# Swapping side chains on a minibinder for ribosomal protein uL6

The target is the archaeal large ribosomal subunit protein uL6.

Target sequence: MKDLSLEIEIPEKTQAVIEKGIVLIKGPKGELKRKLVDPKIKIEVKDNKIGISSKEAKRNYKRVIGTFRAHINNMIHGVNQGYTYKLKVCSGHFPMSVKLEGKKLVIKNFLGEKIPREAKILDNVKVELQGDLIILEGLDRETVGQTAGNIELATRITNRDRRIFQDGIYIIDKSEGVAK

Starting binder sequence: SEELEREFYRRMDEIWQEYMRKMEELERDFYEENADDPSDEAVEEFEDERIEINLEYLDNMRRLIAEYQAAQ

Predicted starting complex, target first:
Amino acid sequence: MKDLSLEIEIPEKTQAVIEKGIVLIKGPKGELKRKLVDPKIKIEVKDNKIGISSKEAKRNYKRVIGTFRAHINNMIHGVNQGYTYKLKVCSGHFPMSVKLEGKKLVIKNFLGEKIPREAKILDNVKVELQGDLIILEGLDRETVGQTAGNIELATRITNRDRRIFQDGIYIIDKSEGVAK
Amino acid sequence: SEELEREFYRRMDEIWQEYMRKMEELERDFYEENADDPSDEAVEEFEDERIEINLEYLDNMRRLIAEYQAAQ
């Protein structure tokens, strides 16, 4: 009966609170919550560390502990450094217009199309438009990354029938922050 | 010249086809390896590889366009 455990150091200016499977991480840039619950997995805060443990050394619990560790590490990084994705707006013959309208990015004149394309901006993702550059920022890696994916997919050409177009919106950079 | 323009579009198509090939291969390989439950690390590597392919494509297009602008 081997136990499995991992520990995560809580950095300076960061606080972790765990209540009934809800992990709250607070840092200089804000706070994040995530529900990390599994009947066999225990998460606790002790001695300025977050411990993730299981009573059983099964392969599926190793995977779950690793997943929880990754989520918590991403949350810690998010509230301290944040996450950034950069996308480049590329257009040739048809100058593309990109505009933020509430919770969506509206893309007009893509390949001359009269009906605008749209991409959903997930909650708590900050969008900055700098010429042909779109900068997404947020604390939650998953929401920022998904928003970047939504934007790139909005101009994806799935039926290749053009010989000369490079038009689209492409993810060209992202911050890792945790692993340099 | 008409010949320069024809070569320009031919090379654009080659760059686009290579981009599509690399992207399709990356996507196929990722979903074959991770169909059930991709780890965060697998998703991170996939995103890094997508970005590298995007950057290579955009750089190749930028260079081609600059070559033909200089040749006019």
């Amino acid at each position: 009966m081997k136990d499995l455990s991992l520990e995560i150091e809580i950095p300076e200016k960061t606080q972790a609170v765990i209540e009934k499977g809800i992990v709250l991480i607070k840092g200089p840039k804000g706070e994040l919550k995530r529900k990390l619950v599994d009947p066999k997995i225990k998460i606790e805060v002790k001695d300025n560390k977050i411990g993730i443990s299981s009573k059983e050394a099964k392969r599926n619990y190793k995977r779950v502990i690793g997943t929880f560790r990754a989520h918590i590490n991403n949350m810690i990084h998010g509230v301290n450094q944040g996450y950034t994705y950069k996308l480049k707006v590329c257009s040739g013959h048809f100058p593309m217009s990109v505009k933020l309208e509430g919770k969506k990015l509206v893309i007009k004149n893509f390949l001359g199309e009269k009906i605008p394309r749209e991409a959903k901006i997930l909650d708590n993702v900050k969008v900055e438009l700098q010429g042909d550059l779109i900068i997404l920022e947020g604390l939650d890696r998953e929401t920022v990354g998904q928003t970047a994916g939504n934007i790139e997919l909005a101009t994806r050409i799935t039926n290749r029938d053009r010989r000369i177009f490079q038009d689209g919106i492409y993810i060209i950079d992202k911050s890792e922050g945790v692993a340099k | 010249s008409e010949e320069l323009e024809r070569e320009f579009y031919r090379r654009m198509d080659e760059i686009w086809q290579e981009y599509m090939r690399k992207m399709e291969e990356l996507e196929r390989d990722f979903y074959e390896e991770n169909a059930d439950d991709p780890s965060d690390e697998a998703v991170e590597e996939f995103e890094d590889e997508r970005i590298e392919i995007n950057l290579e494509y955009l750089d190749n297009m930028r260079r081609l366009i600059a070559e033909y602008q200089a040749a006019q």

Every structure and every effect on binding described here comes from computational prediction, not from measurement.

## N54->H

Q: What happens with N54->H, on the binder's second helix?

A: Predicted affinity decreases sharply. The asparagine hydrogen-bonds to target E152 and to the backbone of target I171, while resting against target Y170. The mutant cannot be placed reliably on the target, so we can only infer that a histidine ring fails to reproduce the small amide's bonding geometry.

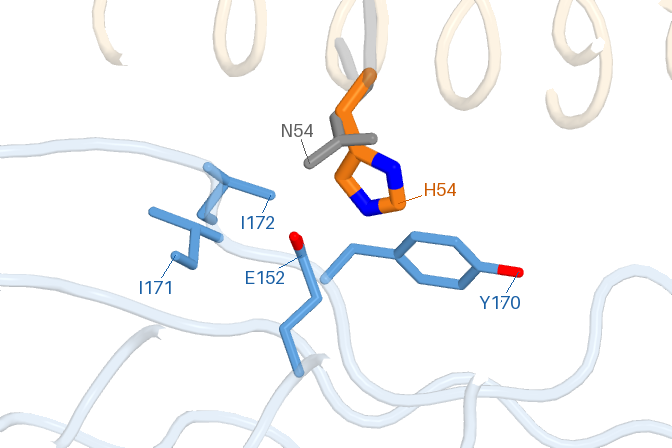
N54->H laid onto the earlier design's pose, with the old side chain in gray, the new one in orange and target E152, Y170, I171 and I172 in blue. Dashes in these pictures mark polar contacts in a single prediction; a bond that most other predictions lack is treated as absent in the text.

## R50->K

Q: How does R50->K, trading one positive residue for another on the second helix, fare?

A: The swap is predicted to be very damaging. Binder R50 forms a salt bridge with target E152, despite lying near the similarly charged target R156. With lysine, no dependable binding mode emerges. Since the charge is unchanged, arginine's longer reach and broad guanidinium group probably matter.

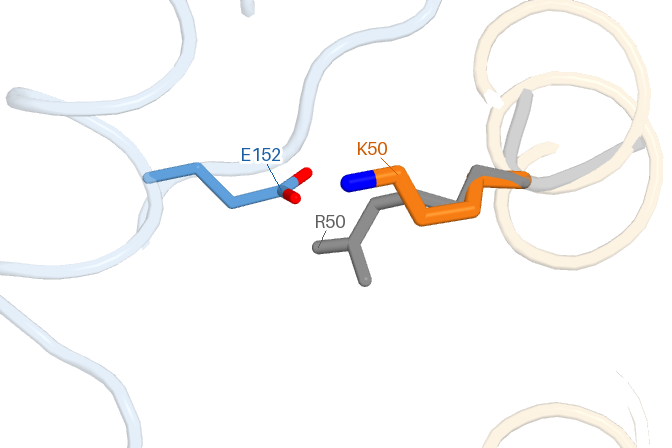
R50->K overlaid on the earlier design's pose, beside target E152.

## N54->D

Q: What does N54->D, turning the binder's amide into an acid, do?

A: The modelled interface deteriorates badly, leaving the binder's position uncertain. Aspartate has nearly the shape of asparagine, but it cannot donate side-chain hydrogen bonds and would put a negative charge beside target E152. Matching the size is apparently not enough.

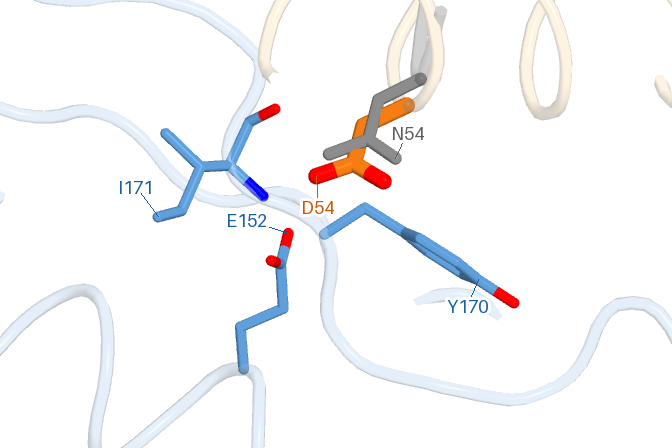
N54->D on the earlier design's pose, with target E152, Y170 and I171.

## Y57->F

Q: What comes of Y57->F, which removes a hydroxyl from the second helix?

A: Predicted affinity increases, and this mutant becomes the working design. Both rings lie against target Q166 and Y170, so the contacts do not explain the gain. One possibility is that phenylalanine keeps the packing without the cost of partly burying a polar group.

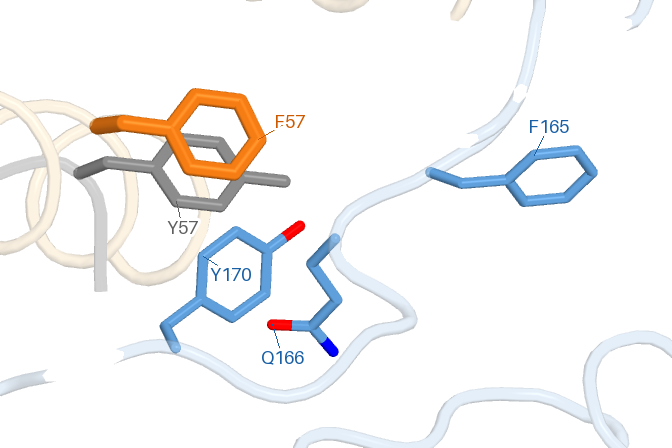
Y57->F next to target F165, Q166 and Y170.

## D59->S

Q: Does D59->S, farther along the same helix, change anything?

A: It is predicted to be harmless, with no real gain, so the working design keeps D59. Neither aspartate nor serine makes a lasting contact with the target, which probably explains why losing the charge matters so little.

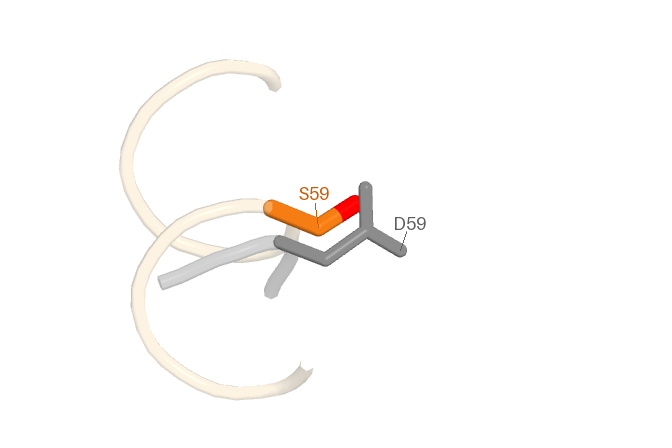
D59->S, with no target residue close enough to be drawn.

## Y19->E

Q: How does the binder respond to Y19->E on its first helix?

A: Predicted affinity decreases steeply. The tyrosine only grazes target Y170, and the mutant gives no trustworthy complex, so contacts alone do not account for a loss this large. The ring may help hold the binder's helices together, or a charge may be unwelcome at the edge of a hydrophobic patch.

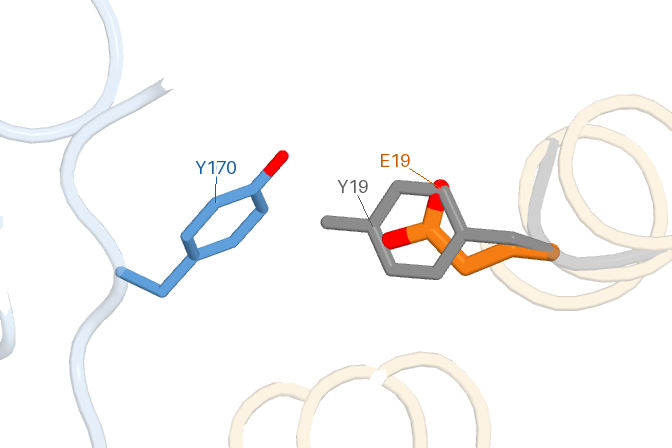
Y19->E superimposed on the earlier design's pose, near target Y170.

## M12->W

Q: What is the effect of M12->W, also on the first helix?

A: The swap is predicted to be harmful. Binder M12 leans on I164 in a target loop, whereas the tryptophan mutant has no reliable placement. A flexible methionine can plausibly adapt to this loop in a way that a large, rigid ring cannot.

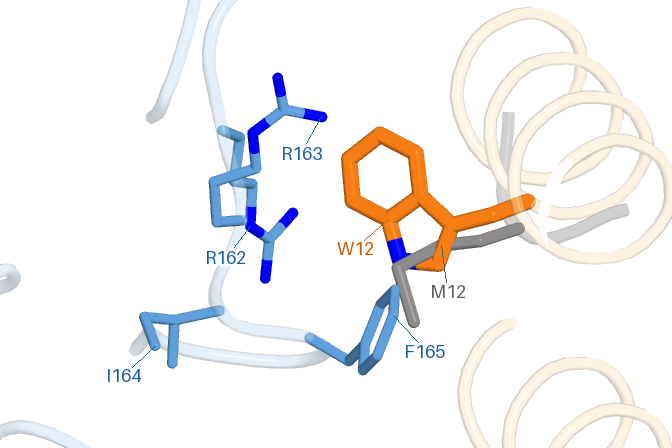
M12->W alongside target R162, R163, I164 and F165.

## N54->W

Q: What if N54->W puts a tryptophan on the second helix?

A: The modelled interface deteriorates severely, and no clear docking remains. Tryptophan offers more surface but is unlikely to preserve asparagine's hydrogen bonds to target E152 and the I171 backbone. Together with the histidine and aspartate mutants, this suggests that the site needs a compact, neutral group able to both donate and accept hydrogen bonds.

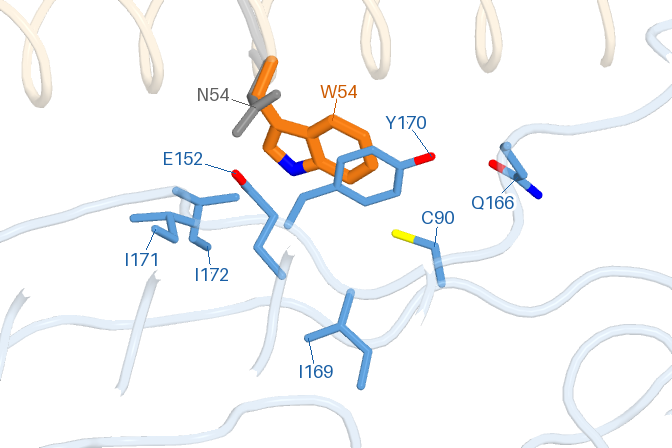
N54->W laid onto the earlier design's pose, among target residues including E152, Y170 and I171.

## F57->W

Q: Where does F57->W, enlarging the binder's aromatic ring, lead?

A: To a large decrease in predicted affinity. Binder F57 fits against target Q166 and Y170, while the mutant's arrangement is too uncertain to read. Tyrosine and tryptophan both add bulk and a polar group, and either feature could explain why phenylalanine does best of the three.

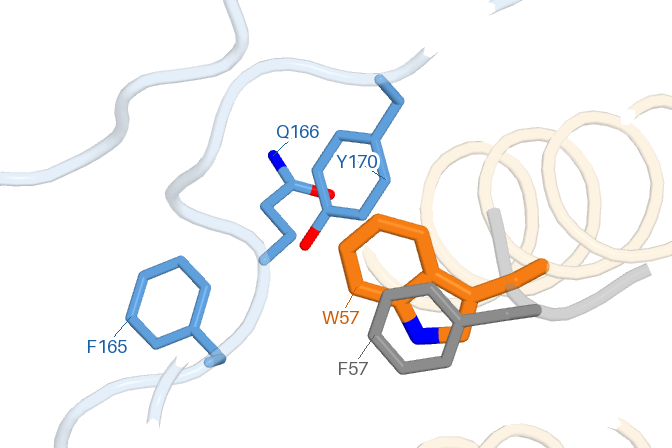
F57->W with target F165, Q166 and Y170.

## E47->K

Q: How does E47->K, a charge reversal on the second helix, turn out?

A: It is predicted to be highly damaging. The glutamate forms a salt bridge with target R141, hydrogen-bonds to target Y85, and nestles against that tyrosine and target K174. The mutant finds no convincing fit, probably because lysine replaces attraction with repulsion between two positive target residues.

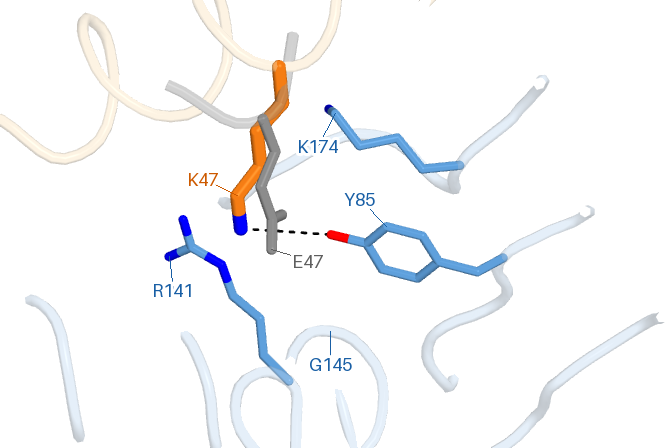
E47->K amid target Y85, R141, G145 and K174.

## L58->F

Q: What does the hydrophobic swap L58->F do on the second helix?

A: Predicted affinity decreases greatly. The leucine sits against C90 and Y170 on the target's strands, but with phenylalanine the complex is poorly defined. The likely reason is shape: a broad, flat ring may not fit where a branched side chain does.

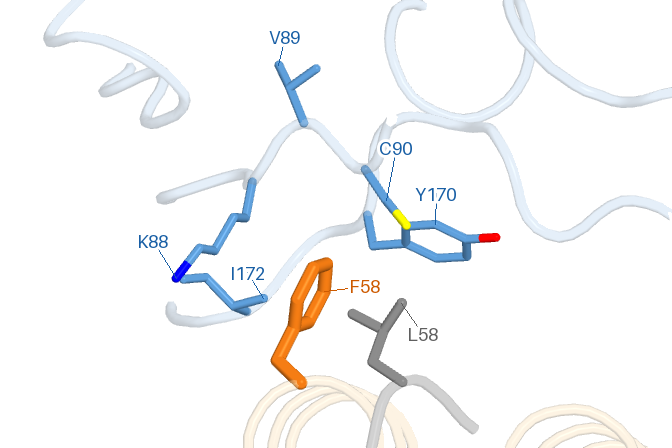
L58->F facing target K88, V89, C90, Y170 and I172.

## E44->H

Q: What follows from E44->H, earlier in the second helix?

A: The swap is predicted to be tolerated, with about the same result, and is not carried forward. Binder E44 makes salt bridges with target R141 and K174 and a hydrogen bond to the backbone of target G177. Histidine trades these for a hydrogen bond to target K174, while binder E27 picks up a salt bridge with target R156. A negative charge at position 44 thus seems dispensable.

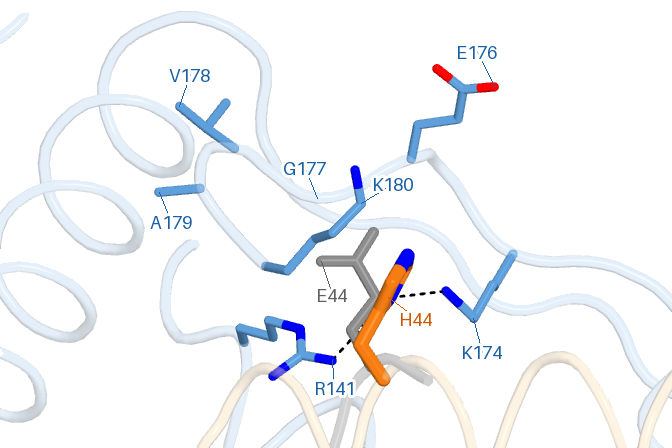
E44->H with nearby target residues, including R141, K174 and G177.

## W16->F

Q: How does W16->F, a smaller aromatic on the first helix, compare?

A: Predicted affinity is essentially unchanged, and W16 stays. Tryptophan brushes target R162, F165 and Y170, while phenylalanine brushes target I164. Neither ring is closely engaged in this design, which may be why either serves.

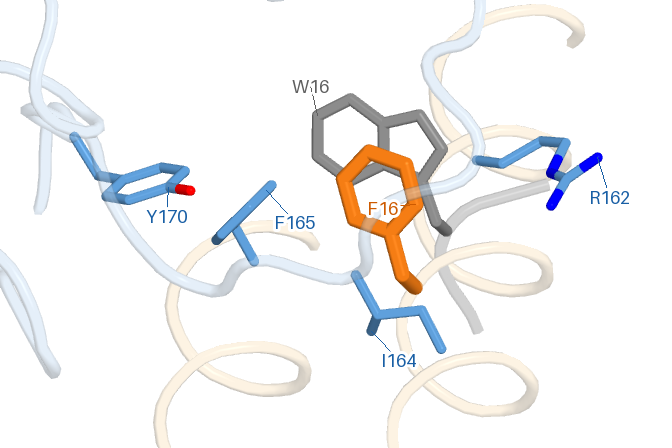
W16->F near target R162, I164, F165 and Y170.

## E44->N

Q: What happens when E44->N gives the binder a shorter, neutral side chain?

A: The modelled interface improves, and N44 joins F57 in the working design. Glutamate's salt bridges and its bond to target G177 give way to hydrogen bonds with target R141 and K174, plus packing against that arginine. Elsewhere, binder Y9 meets target I164, binder Y19 settles against target Y170, and binder E27 pairs with target R156.

The short amide may let the whole binder seat more snugly. The E27 bridge is unlikely to be the sole cause, since it also appears with histidine at position 44.

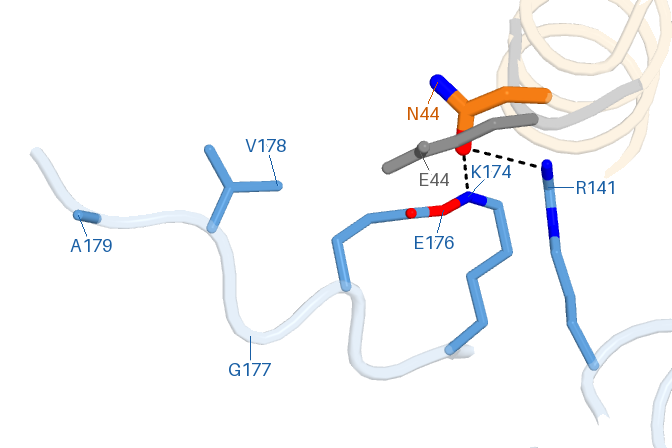
E44->N and its target neighbours, including R141, K174 and G177.

## D40->P

Q: What does D40->P, near the start of the second helix, bring?

A: It is predicted to be strongly advantageous, and the working design adopts it. Aspartate's hydrogen bond to target N74 is lost, but proline tucks against A70 and H71 on a target helix, and the backbone hydrogen bond to target R141 survives. Binder W16 gains contact with target I164 as binder Y9 loses it, and binder R50 now rests on target I171.

Proline often suits a helix's first turn, where its missing backbone NH costs little. Here it may stiffen the helix start while offering the target a compact nonpolar surface.

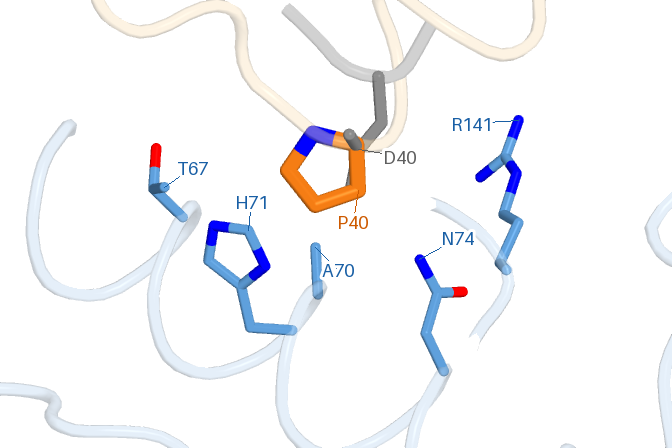
D40->P beside target T67, A70, H71, N74 and R141.

## E41->G

Q: What about E41->G, which removes the neighbouring binder side chain?

A: The modelled interface holds about steady, so the working design retains E41. Glutamate only skims target G66 and A70, and glycine makes no persistent contact, suggesting that there is little here to lose.

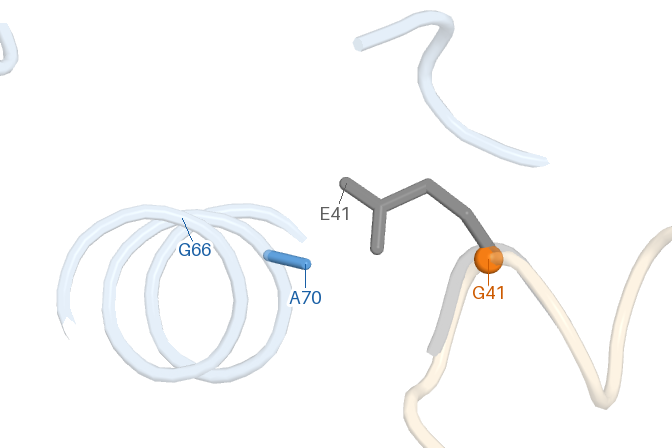
E41->G near target G66 and A70.

## The design with Y57->F, E44->N and D40->P

The best design overall carries these three swaps. Its complex is confidently predicted, and its modelled interface is much improved over the start.

Final binder sequence: SEELEREFYRRMDEIWQEYMRKMEELERDFYEENADDPSPEAVNEFEDERIEINLEFLDNMRRLIAEYQAAQ

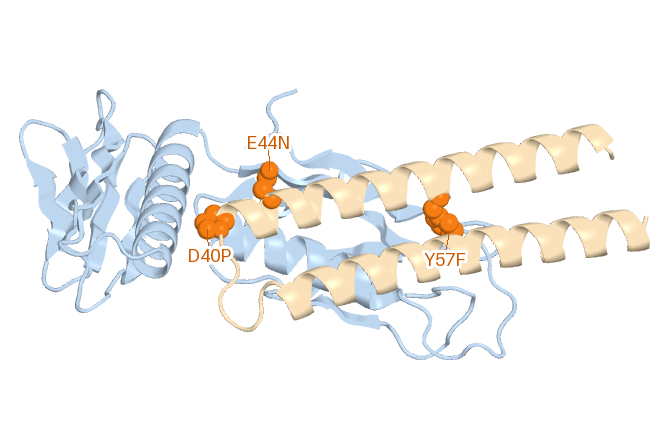
The whole final complex, with the target in pale blue, the binder in pale orange and side chains that differ from the start as orange spheres.

## What this target wants from a binder

The predictions favor a second helix with precisely matched polar groups. Binder E47 supplies an acid for target R141 and Y85, binder R50 reaches target E152, and binder N54 links that glutamate to the backbone of target I171. Every swap tried at these positions is predicted to be very damaging, even the conservative ones.

Alongside them, the models favor hydrophobic side chains of moderate size. Binder F57 and L58 share target Y170, while binder I51 and L55, both untested, cover the target strand around I172. The first helix contributes M12 against the target loop around I164 and F165, and Y19 against target Y170.

Near the start of the second helix, the predictions prefer compact, neutral residues to the original acids at two positions: proline at 40 against target A70 and H71, and asparagine at 44 for target R141 and K174. Binder positions 16, 41 and 59 tolerate the swaps tried. The changes to avoid, by these predictions, are bulkier rings at binder positions 12, 54, 57 and 58, acids at 19 and 54, and lysine at 47 or 50.